Side-chain replacements in a minibinder against a DUF1836 protein

The target was a DUF1836 domain-containing protein from Bacillota, possibly just one domain of it. Every structure and binding outcome described here was computed, and none was measured.

Target sequence: MSEQELLEQLRAGMDTTPLHTGDLPPLDLYMDQVLAMLEERFQSGARQPGEKTITKTIINNYSKARLLQKPVGKKYTPEHLLVITLIQTLKQSLSLEDVGRLFAACPEFSGEGRYDAAAVHARYEDFERMKLSQEKLAEAIQENMKDCQAEDLFSQVLYLANLSGALSLTAQRLIDTLPQPEKPGRGKKQPAAPKSAAGI

Starting design: DDDDDDYFEASLRRFAEKGYSKEIQLKWFVRFMKLLGRRLKEYEEEDEDGDNEEAIEDVKEEIKGLKRDFKKFEKELKQ

Predicted structure:
Amino acid sequence: MSEQELLEQLRAGMDTTPLHTGDLPPLDLYMDQVLAMLEERFQSGARQPGEKTITKTIINNYSKARLLQKPVGKKYTPEHLLVITLIQTLKQSLSLEDVGRLFAACPEFSGEGRYDAAAVHARYEDFERMKLSQEKLAEAIQENMKDCQAEDLFSQVLYLANLSGALSLTAQRLIDTLPQPEKPGRGKKQPAAPKSAAGI
Amino acid sequence: DDDDDDYFEASLRRFAEKGYSKEIQLKWFVRFMKLLGRRLKEYEEEDEDGDNEEAIEDVKEEIKGLKRDFKKFEKELKQ
């Protein structure tokens, strides 16, 4: 891939969010309106045209997993759209269990009932600023790839895959520092609380 | 319904806080009605095995809901 083509791909992959706070509709939305809006926004990140990365089942699963507050009167607020977008972004590199641990540690997302609109918007705007700052790293990454002689396609993929894995592991290790009585990996054993309270 | 009234009031409050005009909200109502109409047609065209009957009914109910919301919005414009 040429230098110009690689830089364009790096910038495209670093596109900060498919939904910006300035793009929010001034209305609460029904499920199919949410899907129509977010399907369009997530299309820039799809590997193939027409690939669906967001579905009614996915959104319902987020609510069942308590990552997303339930809609009121079958309608989703602007804050719901921001949280859905955040979950979709994070799950590209983190498990939903880890996203849940992160959200549980964040008052803006761990609350019951309705979202605090000002707090959710402020946190999401912080995230947007981080993504814009990270976008500036595209040129630095390209220069480092040249310094490492990652110039053919195979070496370019190795470089990017290794960097992505290292960054994801770092994020996971930061999540592991959050208050959690049970360690390590949740998938290795049964949840401790039901074991003792319900007779195990 | 009472949930529709609460939704309408919350949307209007957000409009006031953000300074949006009612003309902008009207454009979004029209845009969203067109979006729901298109999704209904898509579900109906892809309903070869009857797998989309629930989705079709859901979208029809959403269209009815949006029409009610729009009628409330229209009354506010006339005031």
């Amino acid at each position: 891939m040429s230098e110009q083509e690689l830089l364009e791909q790096l910038r495209a992959g670093m596109d900060t969010t498919p939904l910006h706070t300035g793009d929010l509709p001034p209305l609460d939305l029904y499920m199919d309106q949410v899907l129509a809006m977010l399907e369009e926004r997530f299309q820039s990140g799809a590997r193939q045209p027409g690939e669906k990365t967001i579905t009614k089942t996915i959104i319902n699963n987020y609510s069942k997993a308590r990552l997303l507050q339930k809609p009121v009167g079958k309608k989703y607020t602007p804050e719901h759209l921001l949280v859905i977008t955040l979950i979709q972004t994070l799950k590209q590199s983190l498990s939903l269990e880890d996203v849940g641990r992160l959200f549980a540690a964040c008052p803006e997302f761990s609350g019951e009932g309705r979202y605090d609109a000002a707090a959710v918007h402020a946190r999401y705007e912080d995230f947007e600023r981080m993504k814009l700052s990270q976008e500036k790293l595209a040129e630095a990454i390209q220069e480092n790839m040249k310094d490492c002689q990652a110039e053919d396609l195979f070496s370019q993929v190795l470089y990017l895959a290794n960097l992505s894995g290292a960054l994801s592991l770092t994020a996971q290790r930061l999540i592991d520092t959050l208050p959690q009585p049970e360690k390590p990996g949740r998938g290795k054993k049964q949840p401790a609380a039901p074991k003792s309270a319900a007779g195990i | 319904d009472d949930d529709d009234d609460d939704y309408f009031e919350a949307s209007l409050r957000r409009f006031a806080e953000k300074g949006y005009s009612k003309e902008i909200q009207l454009k979004w109502f029209v845009r969203f009605m067109k979006l729901l109409g298109r999704r209904l047609k898509e579900y109906e065209e892809e309903d070869e095995d009857g797998d989309n009957e629930e989705a079709i009914e859901d979208v029809k109910e959403e269209i009815k809901g949006l029409k009610r919301d729009f009628k409330k919005f229209e009354k506010e414009l006339k005031q």

The 79-residue binder was modelled with three helices against the target. Its F15, Y20, W28, F29 and F32 gathered around the target's P25-P26-L27 loop, while L35, L36, R39 and E62 faced the following target helix, around D32. Toward the edges, binder R14, D58 and D69 formed salt bridges with target D28, K56 and K75, respectively. Below, residues belong to the binder unless assigned to the target.

Mutant 1 was E62R. The glutamate, in helix 3, had packed against target Y30 and D32, close to the aspartate's negative charge. By the score, the mutant was far inferior to the starting design, and it had no reliable pose. Reversing the charge looked sensible on paper, but the long arginine may not have fitted here.

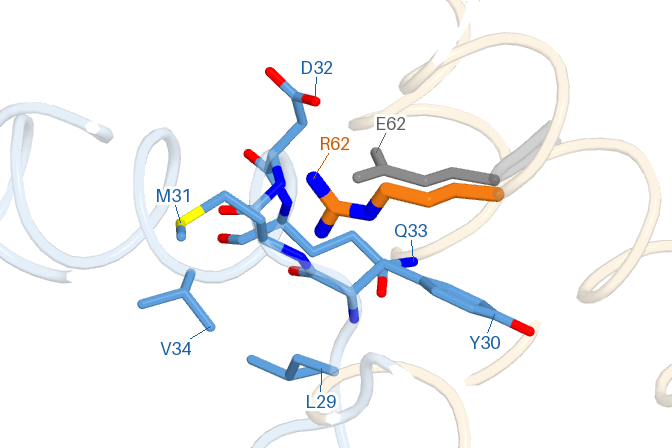
E62R near target Y30, M31, D32 and Q33, with the old side chain in gray, the new one in orange and target residues in blue. Only one of the repeated predictions is pictured each time, with dashes for its possible hydrogen bonds; the text follows the consensus of the predictions, so the two can differ.

Mutant 2, E62K, put lysine in place of the same glutamate beside target Y30 and D32. It was also far inferior to the start. No trustworthy placement emerged, suggesting that a long, positive side chain suited this spot poorly despite the nearby acid.

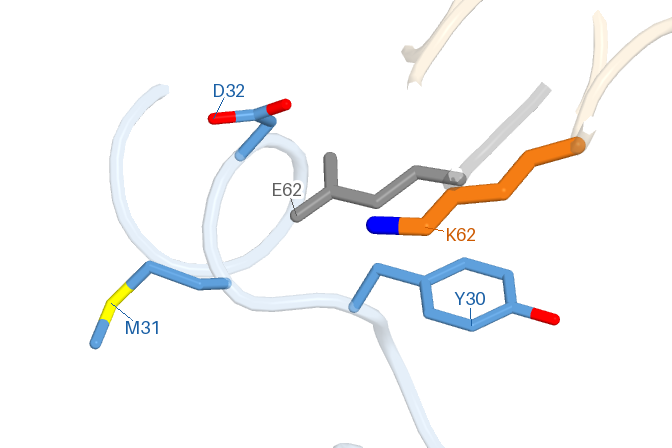
E62K with target Y30, M31 and D32.

Mutant 3 was R39Q, in helix 2, where the arginine had formed salt bridges with target D32 and E39. The score rated it inferior to the start. Its position on the target was uncertain, plausibly because neutral glutamine could not supply the charge those acids favored.

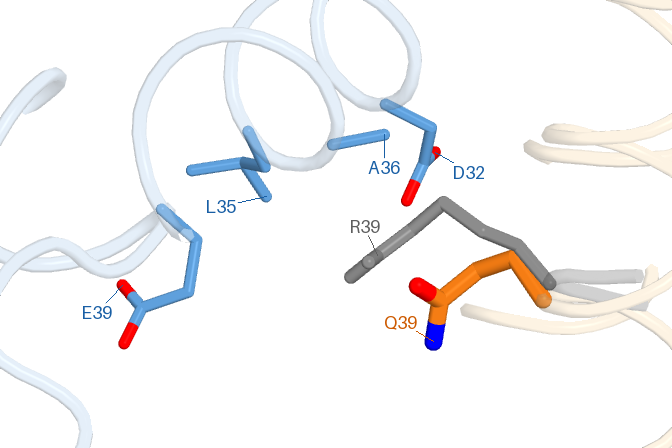
R39Q with target D32, L35, A36 and E39.

Mutant 4, R39K, replaced that same bridging arginine with lysine. It proved far superior by the score and became the best design so far. K39 kept the salt bridge to target E39 and packed against target D32 and A36, though it lost the D32 bridge and sat near the positive target K52. Elsewhere, Q25 reached target P26, and Y7 let go of target D28 and K75. The slimmer cation may have let the helix settle differently, but the contacts did not clearly account for so large a gain.

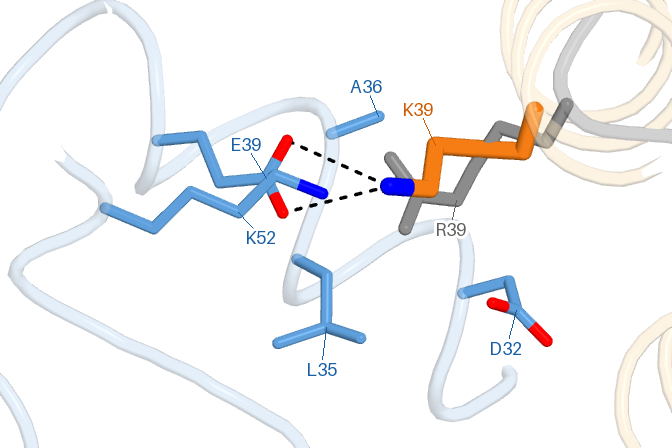
R39K with target D32, A36, E39 and K52.

Mutant 5 was R31K+F32M+L35F, all in helix 2. R31 had sat near the like-charged target R41, F32 had covered target P25, L27, L29 and Q33, and L35 had touched target A36. The combination was inferior by the score to the R39K design. K31 had no lasting contact, M32 retained only target L29 and Q33, and F35 spread across target D32, Q33 and A36. Reduced coverage of the loop may have hurt, although no single replacement could be blamed.

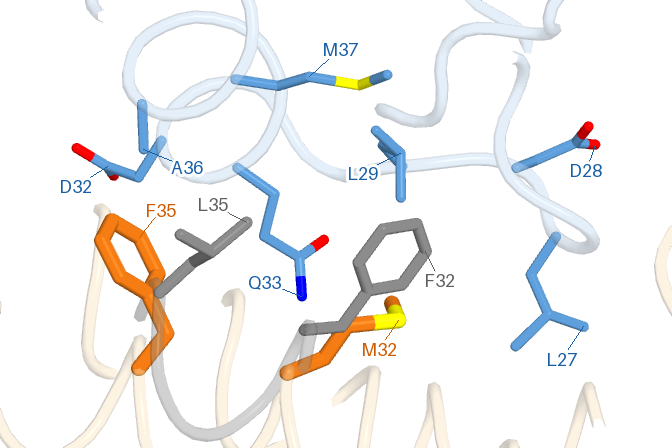
F32M+L35F with target L27, L29, D32, Q33 and A36.

Mutant 6 was W28N+E62R+L66K. W28, in helix 2, had lain against target P25, P26 and M37. In helix 3, E62 had met target Y30 and D32, and L66 had only grazed target Y30 and Q33. The score put this mutant far below the best design so far, and no dependable pose was found. Losing a large ring against the prolines could have mattered, but E62R had already been damaging alone.

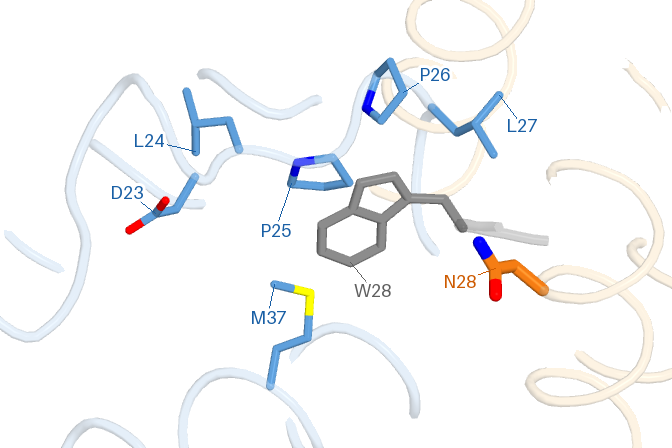
W28N with target P25, P26, L27 and M37.

Mutant 7, L36E, changed a helix 2 leucine that had packed against target D32 and Q33. The result was far inferior by the score, and the binder could not be placed with confidence. The likely problem was an acid pressed against target D32 where a nonpolar side chain had been.

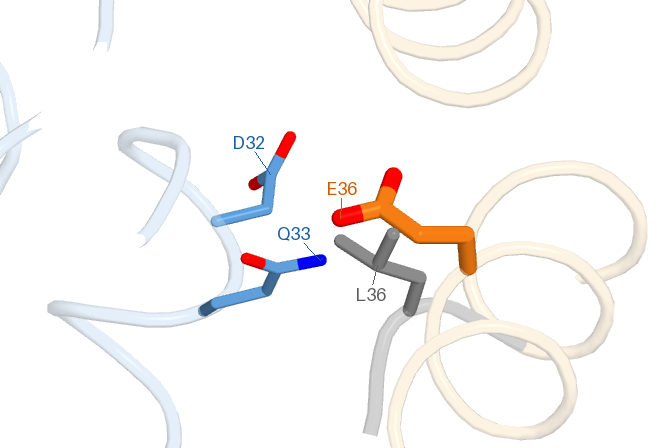
L36E with target D32 and Q33.

Mutant 8 was E62Q. In the best design so far, E62 had packed against target Y30 and D32 and hydrogen-bonded to the D32 backbone. This mutant scored as far inferior. Q62 kept those contacts, removed the charge repulsion and added a hydrogen bond to target D32, so the local chemistry did not explain the drop. Elsewhere, Q25 lost target P26, and D69 lost a hydrogen bond to target Y30.

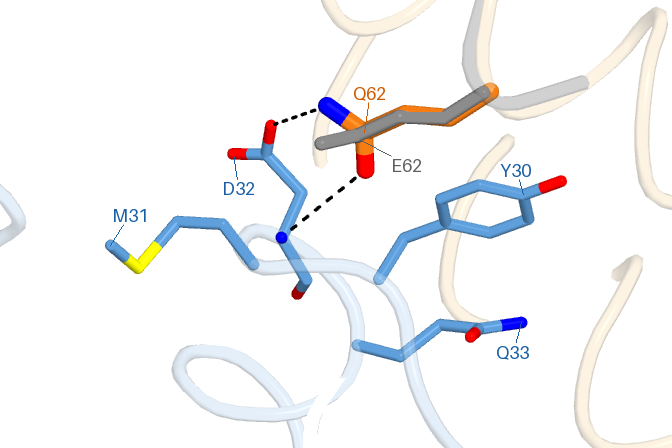
E62Q with target Y30, M31, D32 and Q33.

Mutant 9, Y7L, replaced a helix 1 tyrosine that no longer had a steady target contact. Superior by the score, it was carried forward alongside R39K. L7 packed against target V72, F15 gained contact with target D28, and Q25 hydrogen-bonded to the backbone of target P26. The smaller, nonpolar side chain may have helped helix 1 settle against the target.

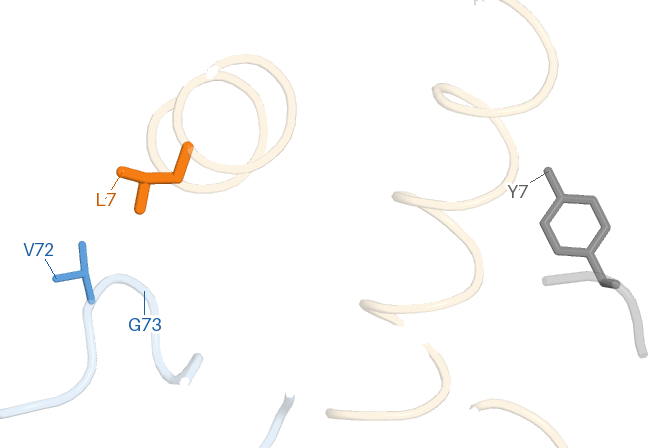
Y7L with target V72 and G73.

Mutant 10 was E42W, in helix 2, where the glutamate had sat near the like-charged target E39. The score ranked it far inferior to Y7L+R39K. The tryptophan found no consistent partner, while F15 lost target D28 and Q25 lost its contacts with target P26 and L27. Relieving the repulsion apparently did not make up for a bulky ring with nothing to pack against.

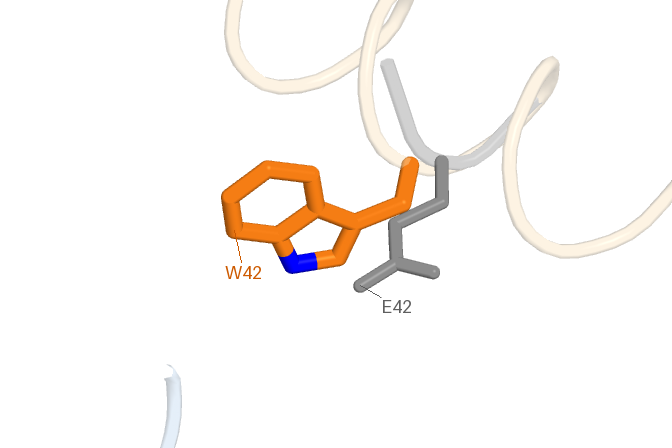
E42W, with no target residue close enough to be drawn.

Mutant 11, K39R, restored the original arginine. The lysine had touched target A36 and paired with target E39, near target K52. By the score, the reversal was inferior. R39 bridged both target D32 and E39, but F15 lost target D28 and P78, and K18 lost a salt bridge to target E79. The local gain may have come at the expense of that part of the interface.

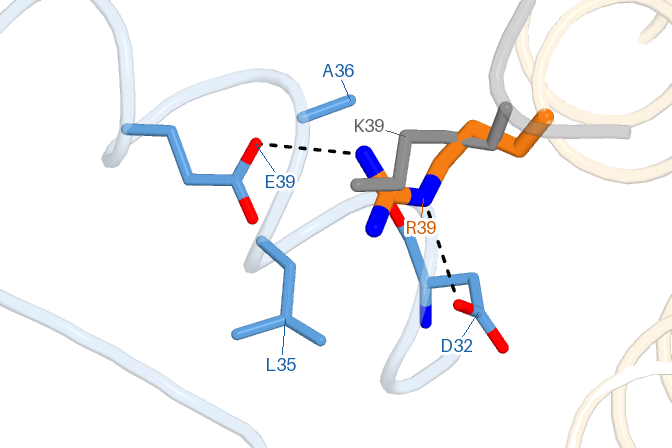
K39R with target D32, L35, A36 and E39.

Mutant 12 was F32K, replacing the helix 2 ring that had packed against target P25, L27, L29 and Q33. It came out far inferior by the score, with no credible pose. A charged amine was probably a poor substitute against this largely nonpolar patch.

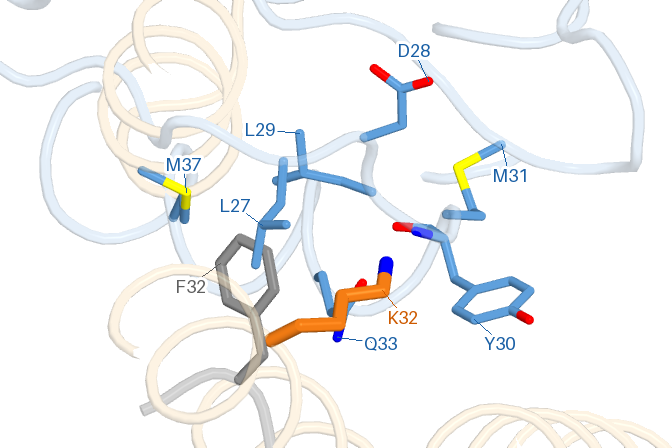
F32K with target L27, L29, Q33 and M37.

Mutant 13, S11A, changed a helix 1 serine that had only brushed target D28. The score found it far inferior to the best design so far. A11 packed against target L27, but F15 lost target D28 and P78, and the bridge from K18 to target E79 disappeared. Removing the hydroxyl may have shifted helix 1, though the size of the penalty remained unexplained.

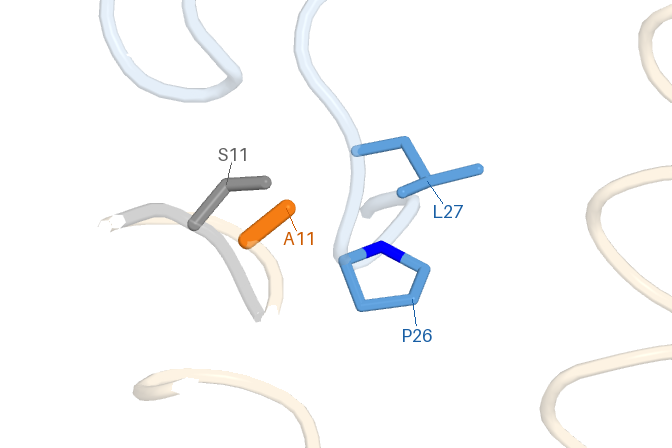
S11A with target P26 and L27.

Mutant 14 was F15Y+K39R+E62S. F15, in helix 1, had packed against target P26, L27, D28 and P78. K39 had paired with target E39 and touched target A36, and E62 had lain against target Y30 and D32. Together they were superior by the score and became the best design so far. Y15 still packed against target P26, L27 and P78, and added hydrogen bonds to the target's L27 backbone and D28. R39 bridged target D32 and E39, and S62 hydrogen-bonded to target D32, while L7 lost target V72. Since K39R alone had been inferior, the gain probably involved one or both hydroxyl-bearing residues, but neither was tested separately.

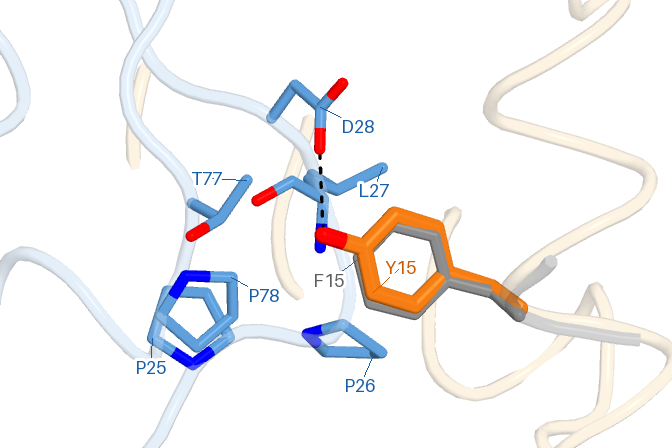
F15Y with target P26, L27, D28 and P78.

Mutant 15, I24A, shortened a helix 2 isoleucine that had packed against target P26. It was far inferior by the score to mutant 14. Alanine hardly reached the proline, suggesting that the branched side chain had provided useful nonpolar cover.

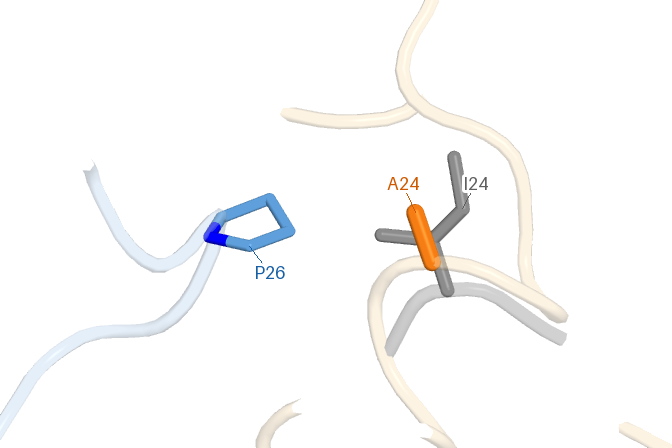
I24A with target P26.

The best design overall was mutant 14, which differed from the start by Y7L+F15Y+E62S, with position 39 back to arginine. It was far superior to the start by the score, and its interface was predicted with confidence.

Final design: DDDDDDLFEASLRRYAEKGYSKEIQLKWFVRFMKLLGRRLKEYEEEDEDGDNEEAIEDVKESIKGLKRDFKKFEKELKQ

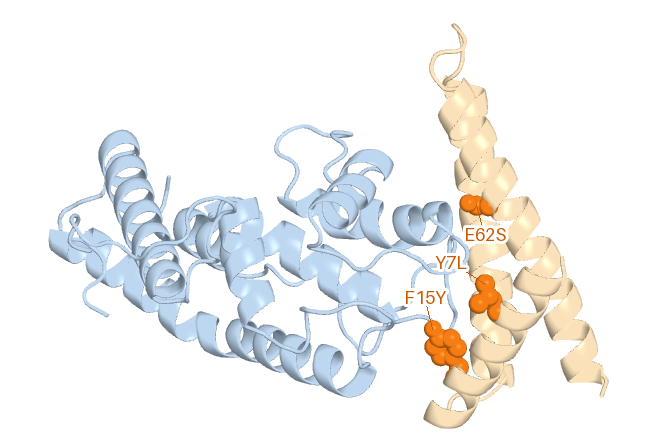
The final complex, with the target in pale blue, the binder in pale orange and side chains that differ from the start as orange spheres.

The predictions favored generous nonpolar cover over the target's P25-P26-L27 loop and nearby L29 and M37, supplied mainly by binder Y15, I24, W28, F29 and F32. Y15 and Q25 added hydrogen bonds to the loop backbone. Along the target helix, they favored leucine at binder position 36 and a positive residue at 39 reaching target E39, with lysine or arginine depending on the surrounding replacements. Serine at 62 suited target D32 in the final combination, whereas arginine, lysine and glutamine each fared badly there. In helix 1, leucine at 7 and serine at 11 were preferred despite their limited contacts.

The predictions argued against charge at binder position 32, an acid at 36, shrinking 24 to alanine and placing tryptophan at 42. Removing an apparent repulsion or adding a salt bridge was not enough by itself to improve predicted binding.